# Mutations in a nanobody designed against a MoaD/ThiS family protein

Target, a MoaD/ThiS family protein from Gammaproteobacteria: MPKVKITSNLHRFFPILADDNLNLAGQSVSEVIQNIEKLAPGFTNYIMDERGAVRRHVVICIDEEFIVDRKNLSDKITEANTLYVFQALTGG

Starting nanobody: QVQLVESGGGLVQAGGSLRLSCAASGRTDSIYFMGWFRQAPGKERESVAAILWSSGSKHYADSVKGRFTISRDNSKNTVYLQMNSLKPEDTAVYYCAALARLSSSSSDYHMYWGQGTQVTVSS

Predicted starting complex, target first:
């Protein structure tokens, strides 16, 4: 299962996501994000807009690359990868 | 922690150019990426461009692709945003941002912000 890293400002709303060993199943960004939602209900409200696309102030990376598909989140993920989901709002 | 100092904003006519710079200091060894965000009055803050510190991989918002170029100076912990072919729609406060780990052993990432620099593009 890929490792998942979330900006610390979201840990205040979703403490379960603060685990250094957070791993979630999925073969695409969208699948992993849906599994984050299952673990932490309400998470996608902070990350995605009403159309299901990534919000403009959210940055998503796989290892050392920005994702390409911000609309459908189809970028592929392997169990060797780390998914980074960062909400670029003020404060930490 | 990381401190960011921005410069280069101002007033420019449509079609013109500006170059923003942002210098990082403090615990810069834990930086994951640096980049630029902007916020116009009444609008949500949005990513403009970013560069991953280790790989040099770059991201641009669709609205600025082909017009803006992000670059870095490897020796100075500094990023630049070259903004060409500016449009009135580019008018905003531009913020430098850095995402860095709180410590080398932590998975916690914190976003650090500069003070913002105003860019105004007149028609």
């Amino acid at each position: 299962m890929p490792k998942v890293k979330i900006t610390s400002n979201l840990h205040r709303f979703f403490p379960i996501l603060a685990d250094d060993n957070l791993n979630l199943a999925g073969q695409s960004v969208s699948e992993v994000i849906q599994n984050i939602e299952k673990l932490a209900p309400g998470f996608t409200n902070y990350i995605m807009d009403e159309r299901g696309a990534v919000r403009r102030h959210v940055v998503i990376c796989i290892d050392e690359e920005f994702i390409v598909d911000r609309k459908n989140l189809s970028d592929k993920i392997t169990e060797a990868n780390t998914l980074y989901v960062f909400q670029a709002l003020t404060g930490g | 922690q990381v401190q960011l100092v921005e410069s280069g904003g101002g007033l420019v006519q449509a079609g013109g150019s500006l170059r923003l710079s942002c210098a990082a200091s403090g615990r810069t060894d834990s930086i994951y990426f640096m980049g630029w965000f902007r916020q116009a009055p009444g609008k949500e803050r949005e990513s403009v461009a970013a560069i991953l510190w280790s790989s040099g991989s770059k991201h641009y918002a669709d609205s600025v692709k082909g017009r803006f170029t992000i670059s870095r100076d490897n020796s100075k912990n500094t990023v630049y945003l070259q903004m060409n072919s500016l449009k009135p729609e580019d008018t905003a406060v531009y913020y430098c941002a850095a995402l860095a780990r709180l410590s080398s052993s932590s998975s916690d990432y914190h976003m650090y912000w500069g003070q913002g620099t105003q860019v105004t593009v007149s028609s």

The site centers on target strands bearing Val59, Cys61, Tyr84, Phe86 and Ala88. Around them lie a loop carrying Asp63, Glu64, Glu65 and Phe66, a basic stretch at Arg55 and Arg56, and a polar edge at Lys5, Ser8 and Asp20. Residues are numbered sequentially along each chain, without an antibody scheme.

All structures and binding effects here are computed, not measured. Each design adds mutations to the template, the best binder so far, initially the starting nanobody.

Design 1. The binder bearing serine 55 to tyrosine, leucine 99 to arginine and tyrosine 109 to tryptophan is predicted to engage the target far less tightly than the template does. No reliable binding mode emerges. The template's Leu99 and Tyr109, both in CDR3, rest on target Phe86, so added charge or bulk may disturb that surface. Its Ser55, in CDR2, hydrogen-bonds to the target's Glu64 backbone.

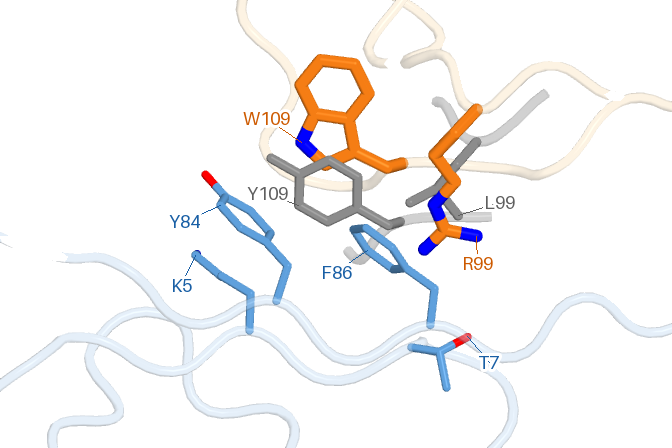
Tyrosine 109 to tryptophan and leucine 99 to arginine near target Tyr84 and Phe86, with old side chains gray, new ones orange and target residues blue. The close-ups each come from a single predicted structure, whose polar contacts are dashed; the description keeps to bonds found in a majority of the models.

Design 2. Phenylalanine 33 to histidine, tyrosine 109 to asparagine and histidine 110 to asparagine produce far looser predicted binding than the template, with no dependable pose. Binder His110 only grazes the target, but Phe33 in CDR1 covers target Val59 and Phe86, and Tyr109 covers target Tyr84 and Phe86. Polar replacements probably shield this hydrophobic surface poorly.

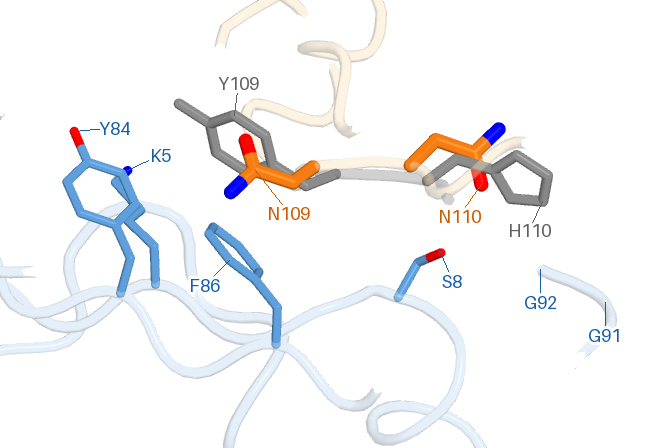
Tyrosine 109 to asparagine and histidine 110 to asparagine, overlaid on the template's pose, near target Ser8, Tyr84 and Phe86.

Design 3. Tyrosine 32 to aspartate and serine 55 to threonine, placed in the template, shift predicted binding very unfavorably. The complex cannot be modelled with confidence. The template's Tyr32, in CDR1, lies against target Cys61, Tyr84 and Phe86 and hydrogen-bonds to the Asp63 backbone. Aspartate would give up the ring and probably be repelled by target Asp63 and Glu64.

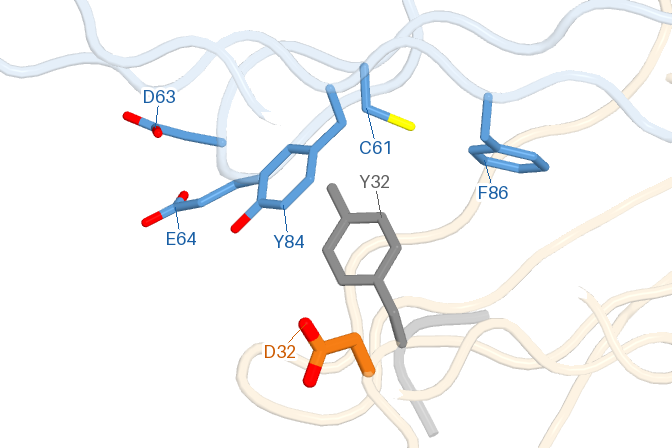
Tyrosine 32 to aspartate near target Asp63, Glu64, Tyr84 and Phe86.

Design 4. The combination of tyrosine 32 to arginine, phenylalanine 33 to tyrosine and serine 57 to tyrosine is likely a large setback. The pose is again uncertain. Arginine should complement the acidic loop, but the design also puts a hydroxyl near target Val59 and Phe86 and replaces Ser57, a CDR2 residue hydrogen-bonded to target Glu65. These effects cannot be separated.

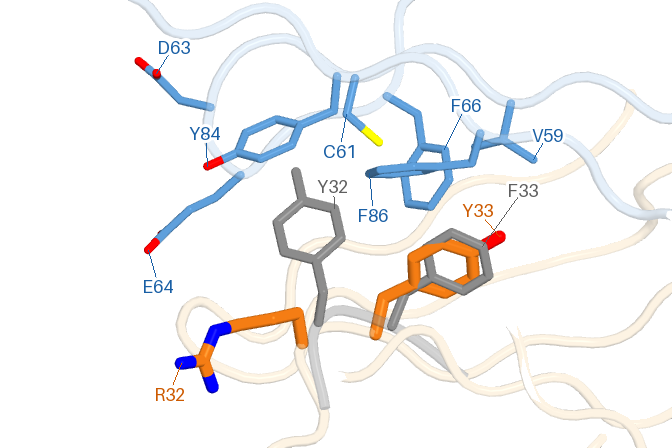
Tyrosine 32 to arginine and phenylalanine 33 to tyrosine near target Val59, Glu64 and Phe86.

Design 5. Introducing alanine 50 to serine and serine 107 to glycine leaves predicted affinity about unchanged. In CDR2, Ser50 touches target Phe66 as alanine does. In CDR3, Gly107 gives up serine's packing on target Lys5 and Asp20 and its hydrogen bond to Asp20, suggesting that these contacts contribute little. The template is kept.

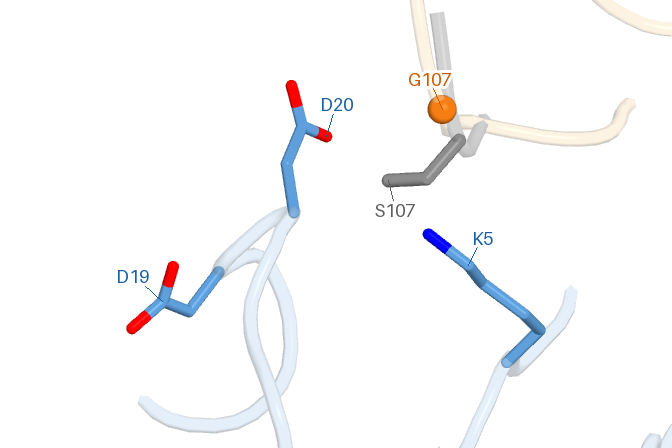
Serine 107 to glycine near target Lys5 and Asp20.

Design 6. The binder bearing leucine 52 to aspartate and serine 57 to tyrosine is predicted to engage the target far less tightly than the template does, and finds no credible pose. The template's Leu52, in CDR2, nestles against target Cys61, Glu64, Glu65 and Phe66. A carboxylate there would sacrifice nonpolar contact and face two glutamates, although Tyr57 may also contribute.

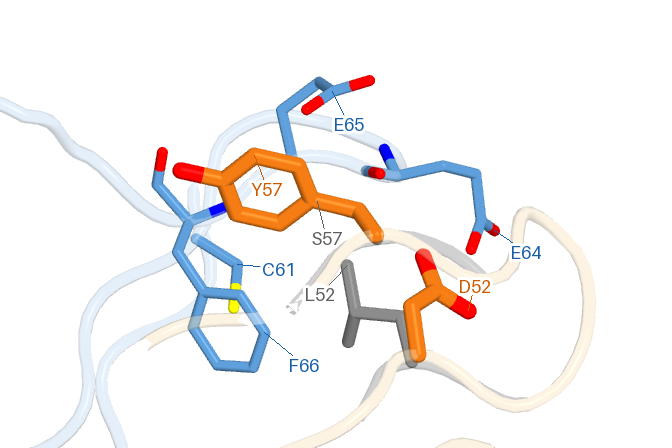
Leucine 52 to aspartate and serine 57 to tyrosine, overlaid on the template's pose, near target Cys61, Glu64, Glu65 and Phe66.

Design 7. Leucine 52 to methionine and methionine 111 to phenylalanine produce far tighter predicted binding than the template. Flexible Met52 keeps all four of leucine's partners. In CDR3, Met111 reaches only target Ala88, whereas Phe111 spans Phe86, Gln87 and Ala88. Broader coverage plausibly outweighs the loss of binder Tyr109's hydrogen bonds to target Ser8, though neither mutation is tested alone. This design becomes the template.

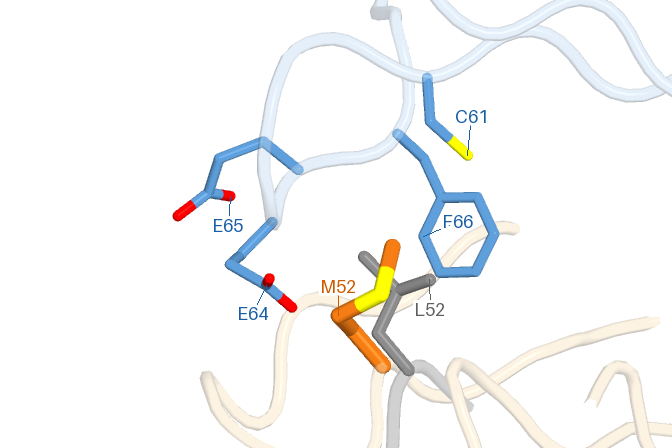
Leucine 52 to methionine near target Cys61, Glu64, Glu65 and Phe66.

Design 8. Serine 57 to tyrosine and serine 107 to asparagine shift predicted binding very unfavorably. Tyr57 still touches target Glu65 but no longer hydrogen-bonds to it, and Asn107 loses serine's bonds to target Lys5 and Asp20. All three designs carrying Tyr57 so far fare badly, which suggests that a bulky ring fits this position poorly.

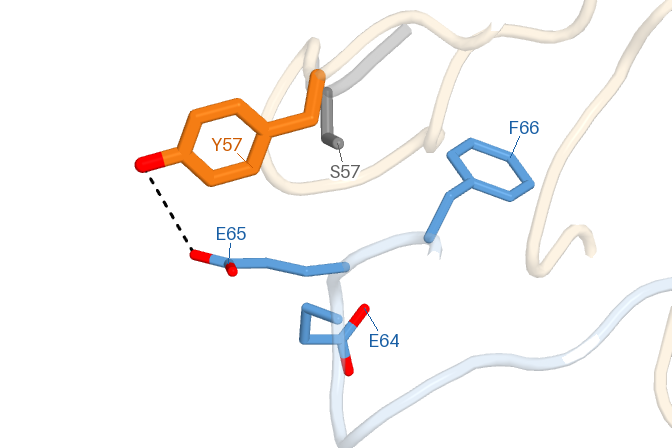
Serine 57 to tyrosine near target Glu64, Glu65 and Phe66.

Design 9. The combination of tyrosine 32 to lysine, serine 57 to asparagine and histidine 110 to glutamine is likely an improvement. Lys32 loses target Cys61 but retains tyrosine's other contacts and adds a salt bridge to target Glu64, its long chain suiting a boundary between aromatic and acidic surfaces. Asn57 keeps the Glu65 bond and adds one to the target's Phe66 backbone. Position 110 makes no lasting contact before or after. All three mutations enter the template.

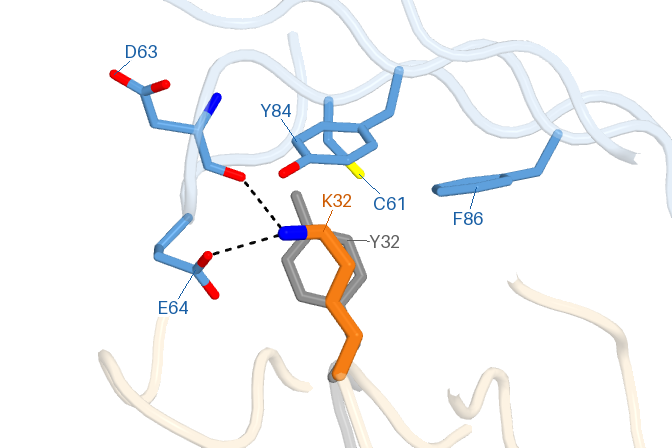
Tyrosine 32 to lysine near target Asp63, Glu64, Tyr84 and Phe86.

Design 10. Introducing phenylalanine 33 to valine, serine 55 to asparagine and serine 107 to tryptophan decreases predicted affinity. The template's Phe33 reaches target Val59, Cys61, Phe66 and Phe86, while Val33 retains only Phe66, probably leaving the patch underfilled. Asn55 preserves the bond to the target's Glu64 backbone, but Trp107 forfeits those to target Lys5 and Asp20.

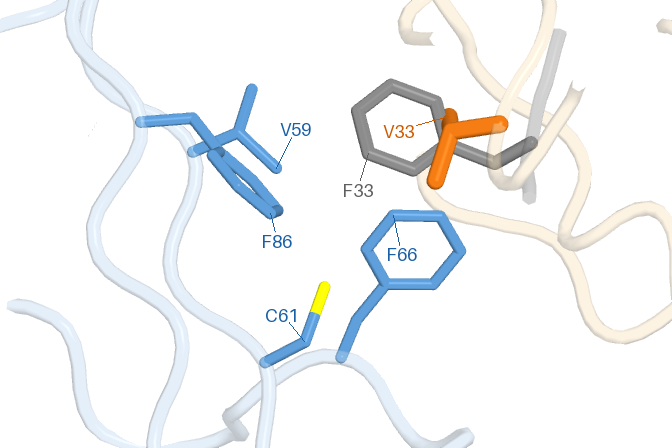
Phenylalanine 33 to valine near target Val59, Cys61, Phe66 and Phe86.

Design 11. The binder bearing serine 55 to glycine, lysine 58 to threonine and leucine 99 to valine is predicted to engage the target more tightly than the template does. The mutated residues' contacts do not explain this: Gly55 loses the bond to target Glu64, Thr58 skims target Phe66 as lysine does, and Val99 stays on target Phe86. The loops may settle differently, since binder Tyr109 regains its bonds to target Ser8. This design becomes the template.

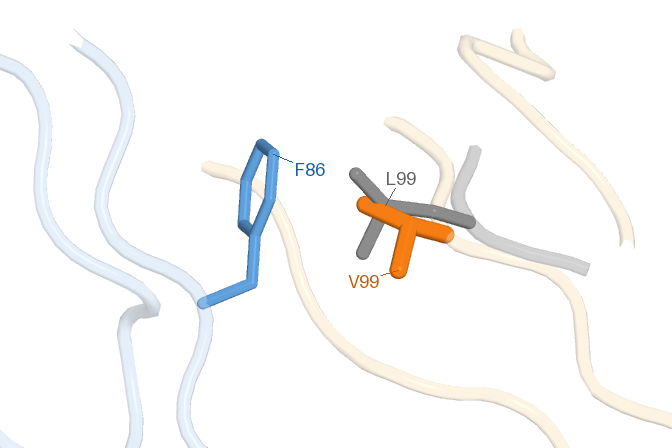
Leucine 99 to valine beside target Phe86.

Design 12. Phenylalanine 33 to tyrosine, isoleucine 51 to leucine and phenylalanine 111 to leucine produce far looser predicted binding than the template. Tyr33 keeps the same partners, though its hydroxyl may be costly to bury, and CDR2 position 51 remains marginal. The clearest loss is at Leu111, which keeps target Ala88 but releases Thr7, Phe86 and Gln87.

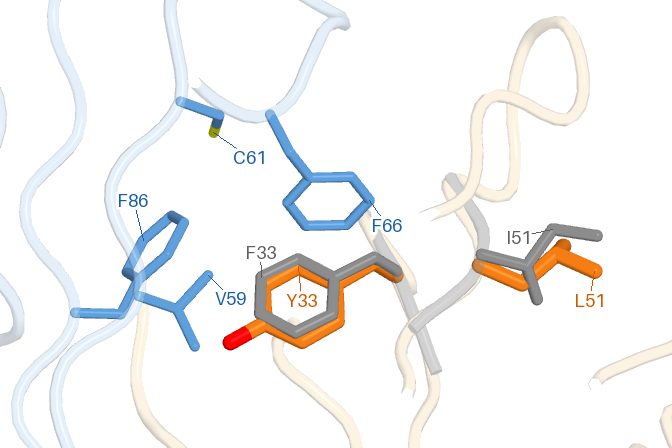
Phenylalanine 33 to tyrosine and isoleucine 51 to leucine near target Val59, Phe66 and Phe86.

Design 13. Serine 54 to alanine, leucine 102 to phenylalanine and phenylalanine 111 to aspartate shift predicted binding unfavorably. Ala54 in CDR2 still touches target Glu64, and CDR3 position 102 goes from faint contact to none that persists. Asp111 trades all of the ring's packing for a hydrogen bond to the target's Leu89 backbone, apparently a poor exchange.

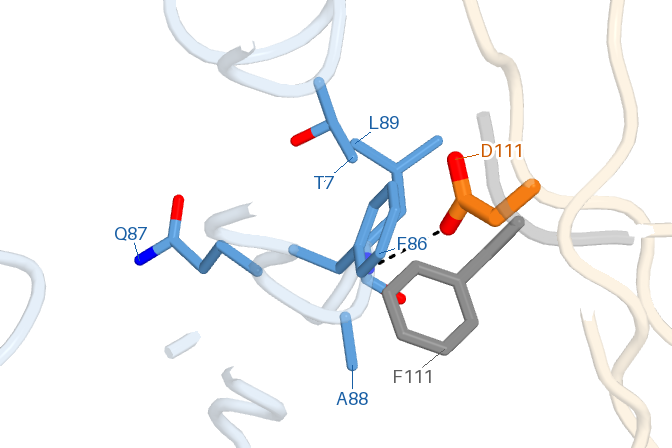
Phenylalanine 111 to aspartate near target Phe86, Ala88 and Leu89.

Design 14. The combination of threonine 58 to serine, tyrosine 109 to valine and phenylalanine 111 to serine is likely a large setback. Position 58 stays peripheral. Val109 retains target Tyr84 but loses Phe86 and the Ser8 bonds, and Ser111 has no stable partner. Removing both rings probably strips CDR3 of its main hold on the target strands.

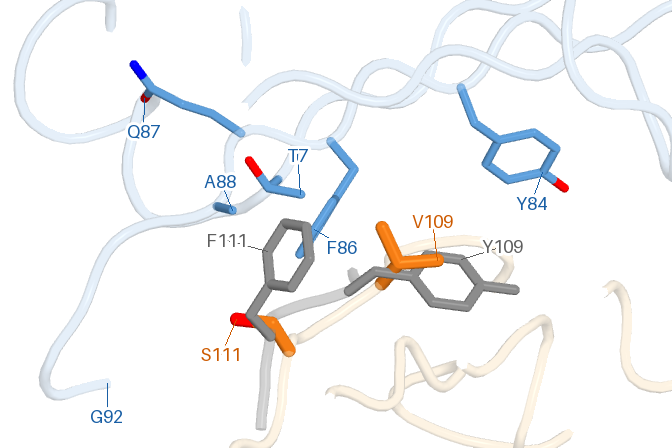
Tyrosine 109 to valine and phenylalanine 111 to serine near target Tyr84, Phe86 and Ala88.

Design 15. Introducing lysine 32 to leucine, valine 99 to glycine and serine 107 to aspartate leaves predicted affinity about unchanged. Leu32 keeps target Tyr84 and Phe86 without lysine's polar bonds, and Gly99 largely withdraws from Phe86. Asp107 forms a salt bridge with target Lys5, while binder Asp108 loses its own. Gains and losses may cancel, and the template is kept.

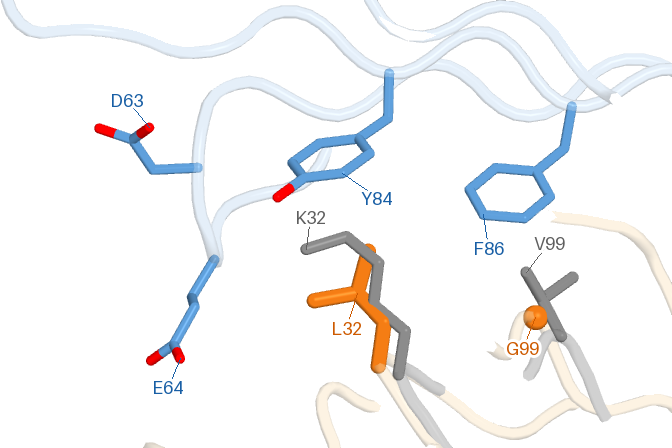
Lysine 32 to leucine and valine 99 to glycine near target Glu64, Tyr84 and Phe86.

Design 16. The binder bearing lysine 32 to glutamate, histidine 59 to glutamate and serine 107 to lysine is predicted to engage the target far less tightly than the template does. Glu32 holds none of lysine's contacts, consistent with repulsion by target Asp63 and Glu64. Lys107 loses the bonds to target Lys5 and Asp20. In CDR2, Glu59 stays on target Phe66 and gains a salt bridge to Arg70, evidently too little to compensate.

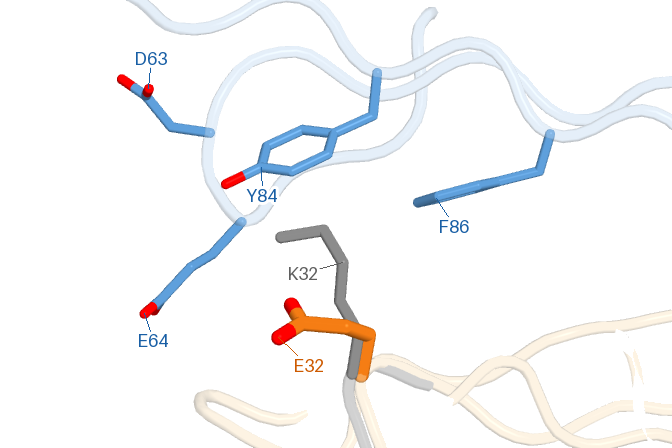
Lysine 32 to glutamate near target Asp63, Glu64, Tyr84 and Phe86.

Design 17. Lysine 32 to asparagine and asparagine 57 to valine produce far looser predicted binding than the template. Short, neutral Asn32 retains only target Phe86. Val57 cannot hydrogen-bond through its side chain, and loses both the target's Phe66 backbone and the packing on Glu65. Releasing the acidic loop at two points probably accounts for the decline.

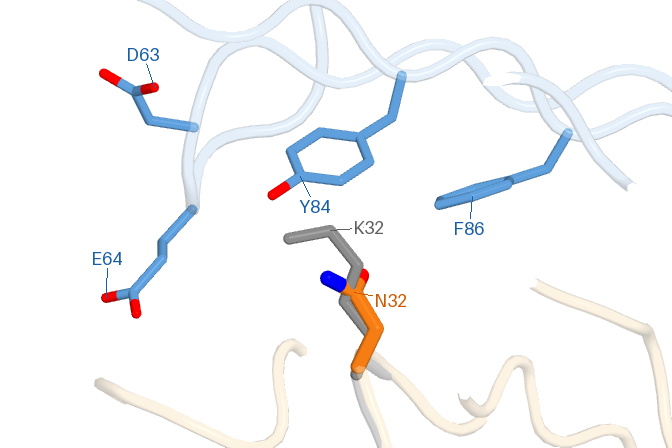
Lysine 32 to asparagine near target Asp63, Glu64, Tyr84 and Phe86.

Design 18. Serine 107 to proline, aspartate 108 to arginine and phenylalanine 111 to tryptophan leave predicted binding about where it was. Pro107 replaces hydrogen bonds with packing on target Asp20. Arg108 gives up the salt bridge to target Lys5 but turns a like-charge encounter with Asp20 into a new bridge. Trp111 still covers target Phe86, Gln87 and Ala88, exchanging Thr7 for Val59, so a larger ring appears acceptable. The template is kept.

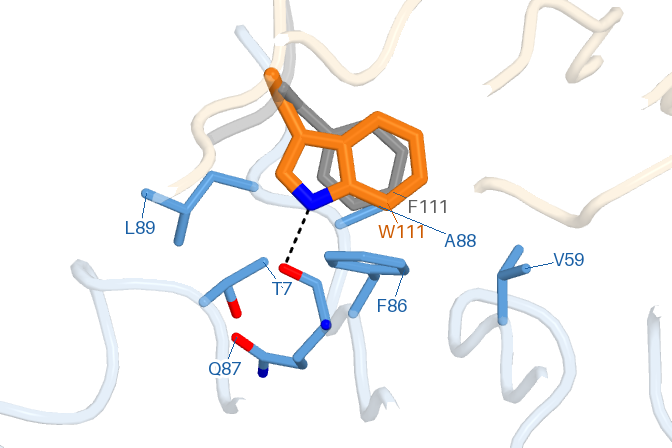
Phenylalanine 111 to tryptophan near target Val59, Phe86, Gln87 and Ala88.

Design 19. The combination of leucine 102 to threonine, tyrosine 109 to phenylalanine and phenylalanine 111 to leucine is likely a setback. Position 102 has little contact to lose, and Phe109 reproduces tyrosine's interactions. Leu111 keeps target Phe86 and Ala88 but misses Thr7 and Gln87, again suggesting that an aromatic side chain fits better. Binder Ser107 and Asp108 also each lose an interaction with target Lys5.

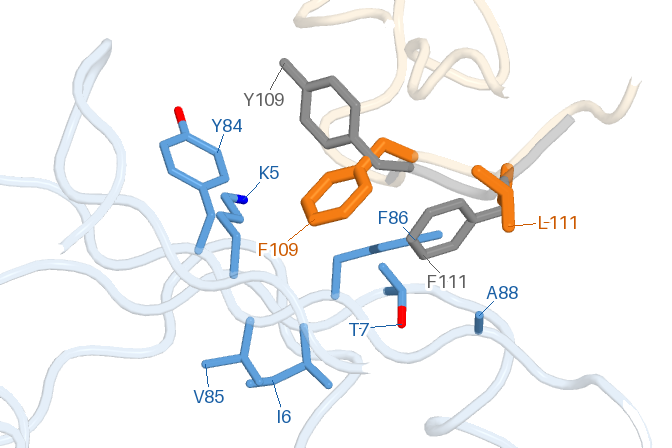
Tyrosine 109 to phenylalanine and phenylalanine 111 to leucine near target Thr7, Tyr84, Phe86 and Ala88.

The best binder overall is design 11, which accumulates the mutations of designs 7, 9 and 11. It is predicted to bind far more tightly than the starting nanobody, with a confidently modelled interface.

Final sequence: QVQLVESGGGLVQAGGSLRLSCAASGRTDSIKFMGWFRQAPGKERESVAAIMWSGGNTHYADSVKGRFTISRDNSKNTVYLQMNSLKPEDTAVYYCAAVARLSSSSSDYQFYWGQGTQVTVSS

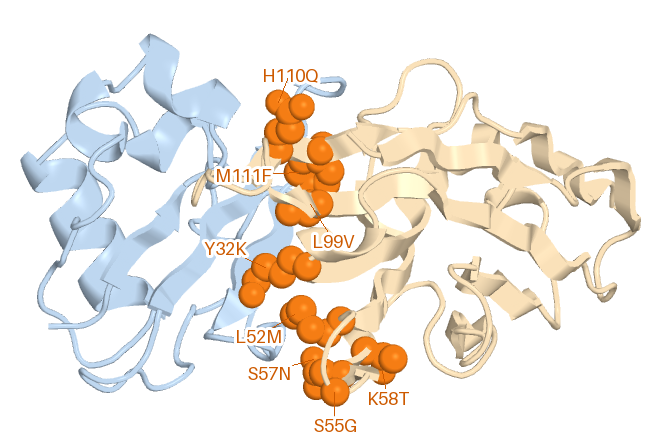
The final complex, with the target pale blue, the binder pale orange and side chains that differ from the start as orange spheres.

Because mutations are always combined, preferences at single positions remain inferences. The predictions favor a binder that surrounds target Phe86 with aromatic rings: phenylalanine at 33, tyrosine at 109, and phenylalanine or tryptophan at 111. Along the acidic loop they favor lysine at 32, where leucine also appears tolerable, methionine at 52, and a compact hydrogen-bonding residue such as asparagine at 57. Small residues appear sufficient at binder positions 55 and 99, and position 107 accepts serine, glycine, aspartate or proline in the combinations tried. Framework residues Glu44, Glu46 and Ser47, never varied, contact the target's basic stretch.

The predictions disfavor acidic side chains at binder positions 32 and 52, asparagine at 32, tyrosine or valine at 57, and large residues at 107. Every design that replaces binder Phe33 or Tyr109, or removes the aromatic ring from position 111, is predicted to bind less tightly than its template.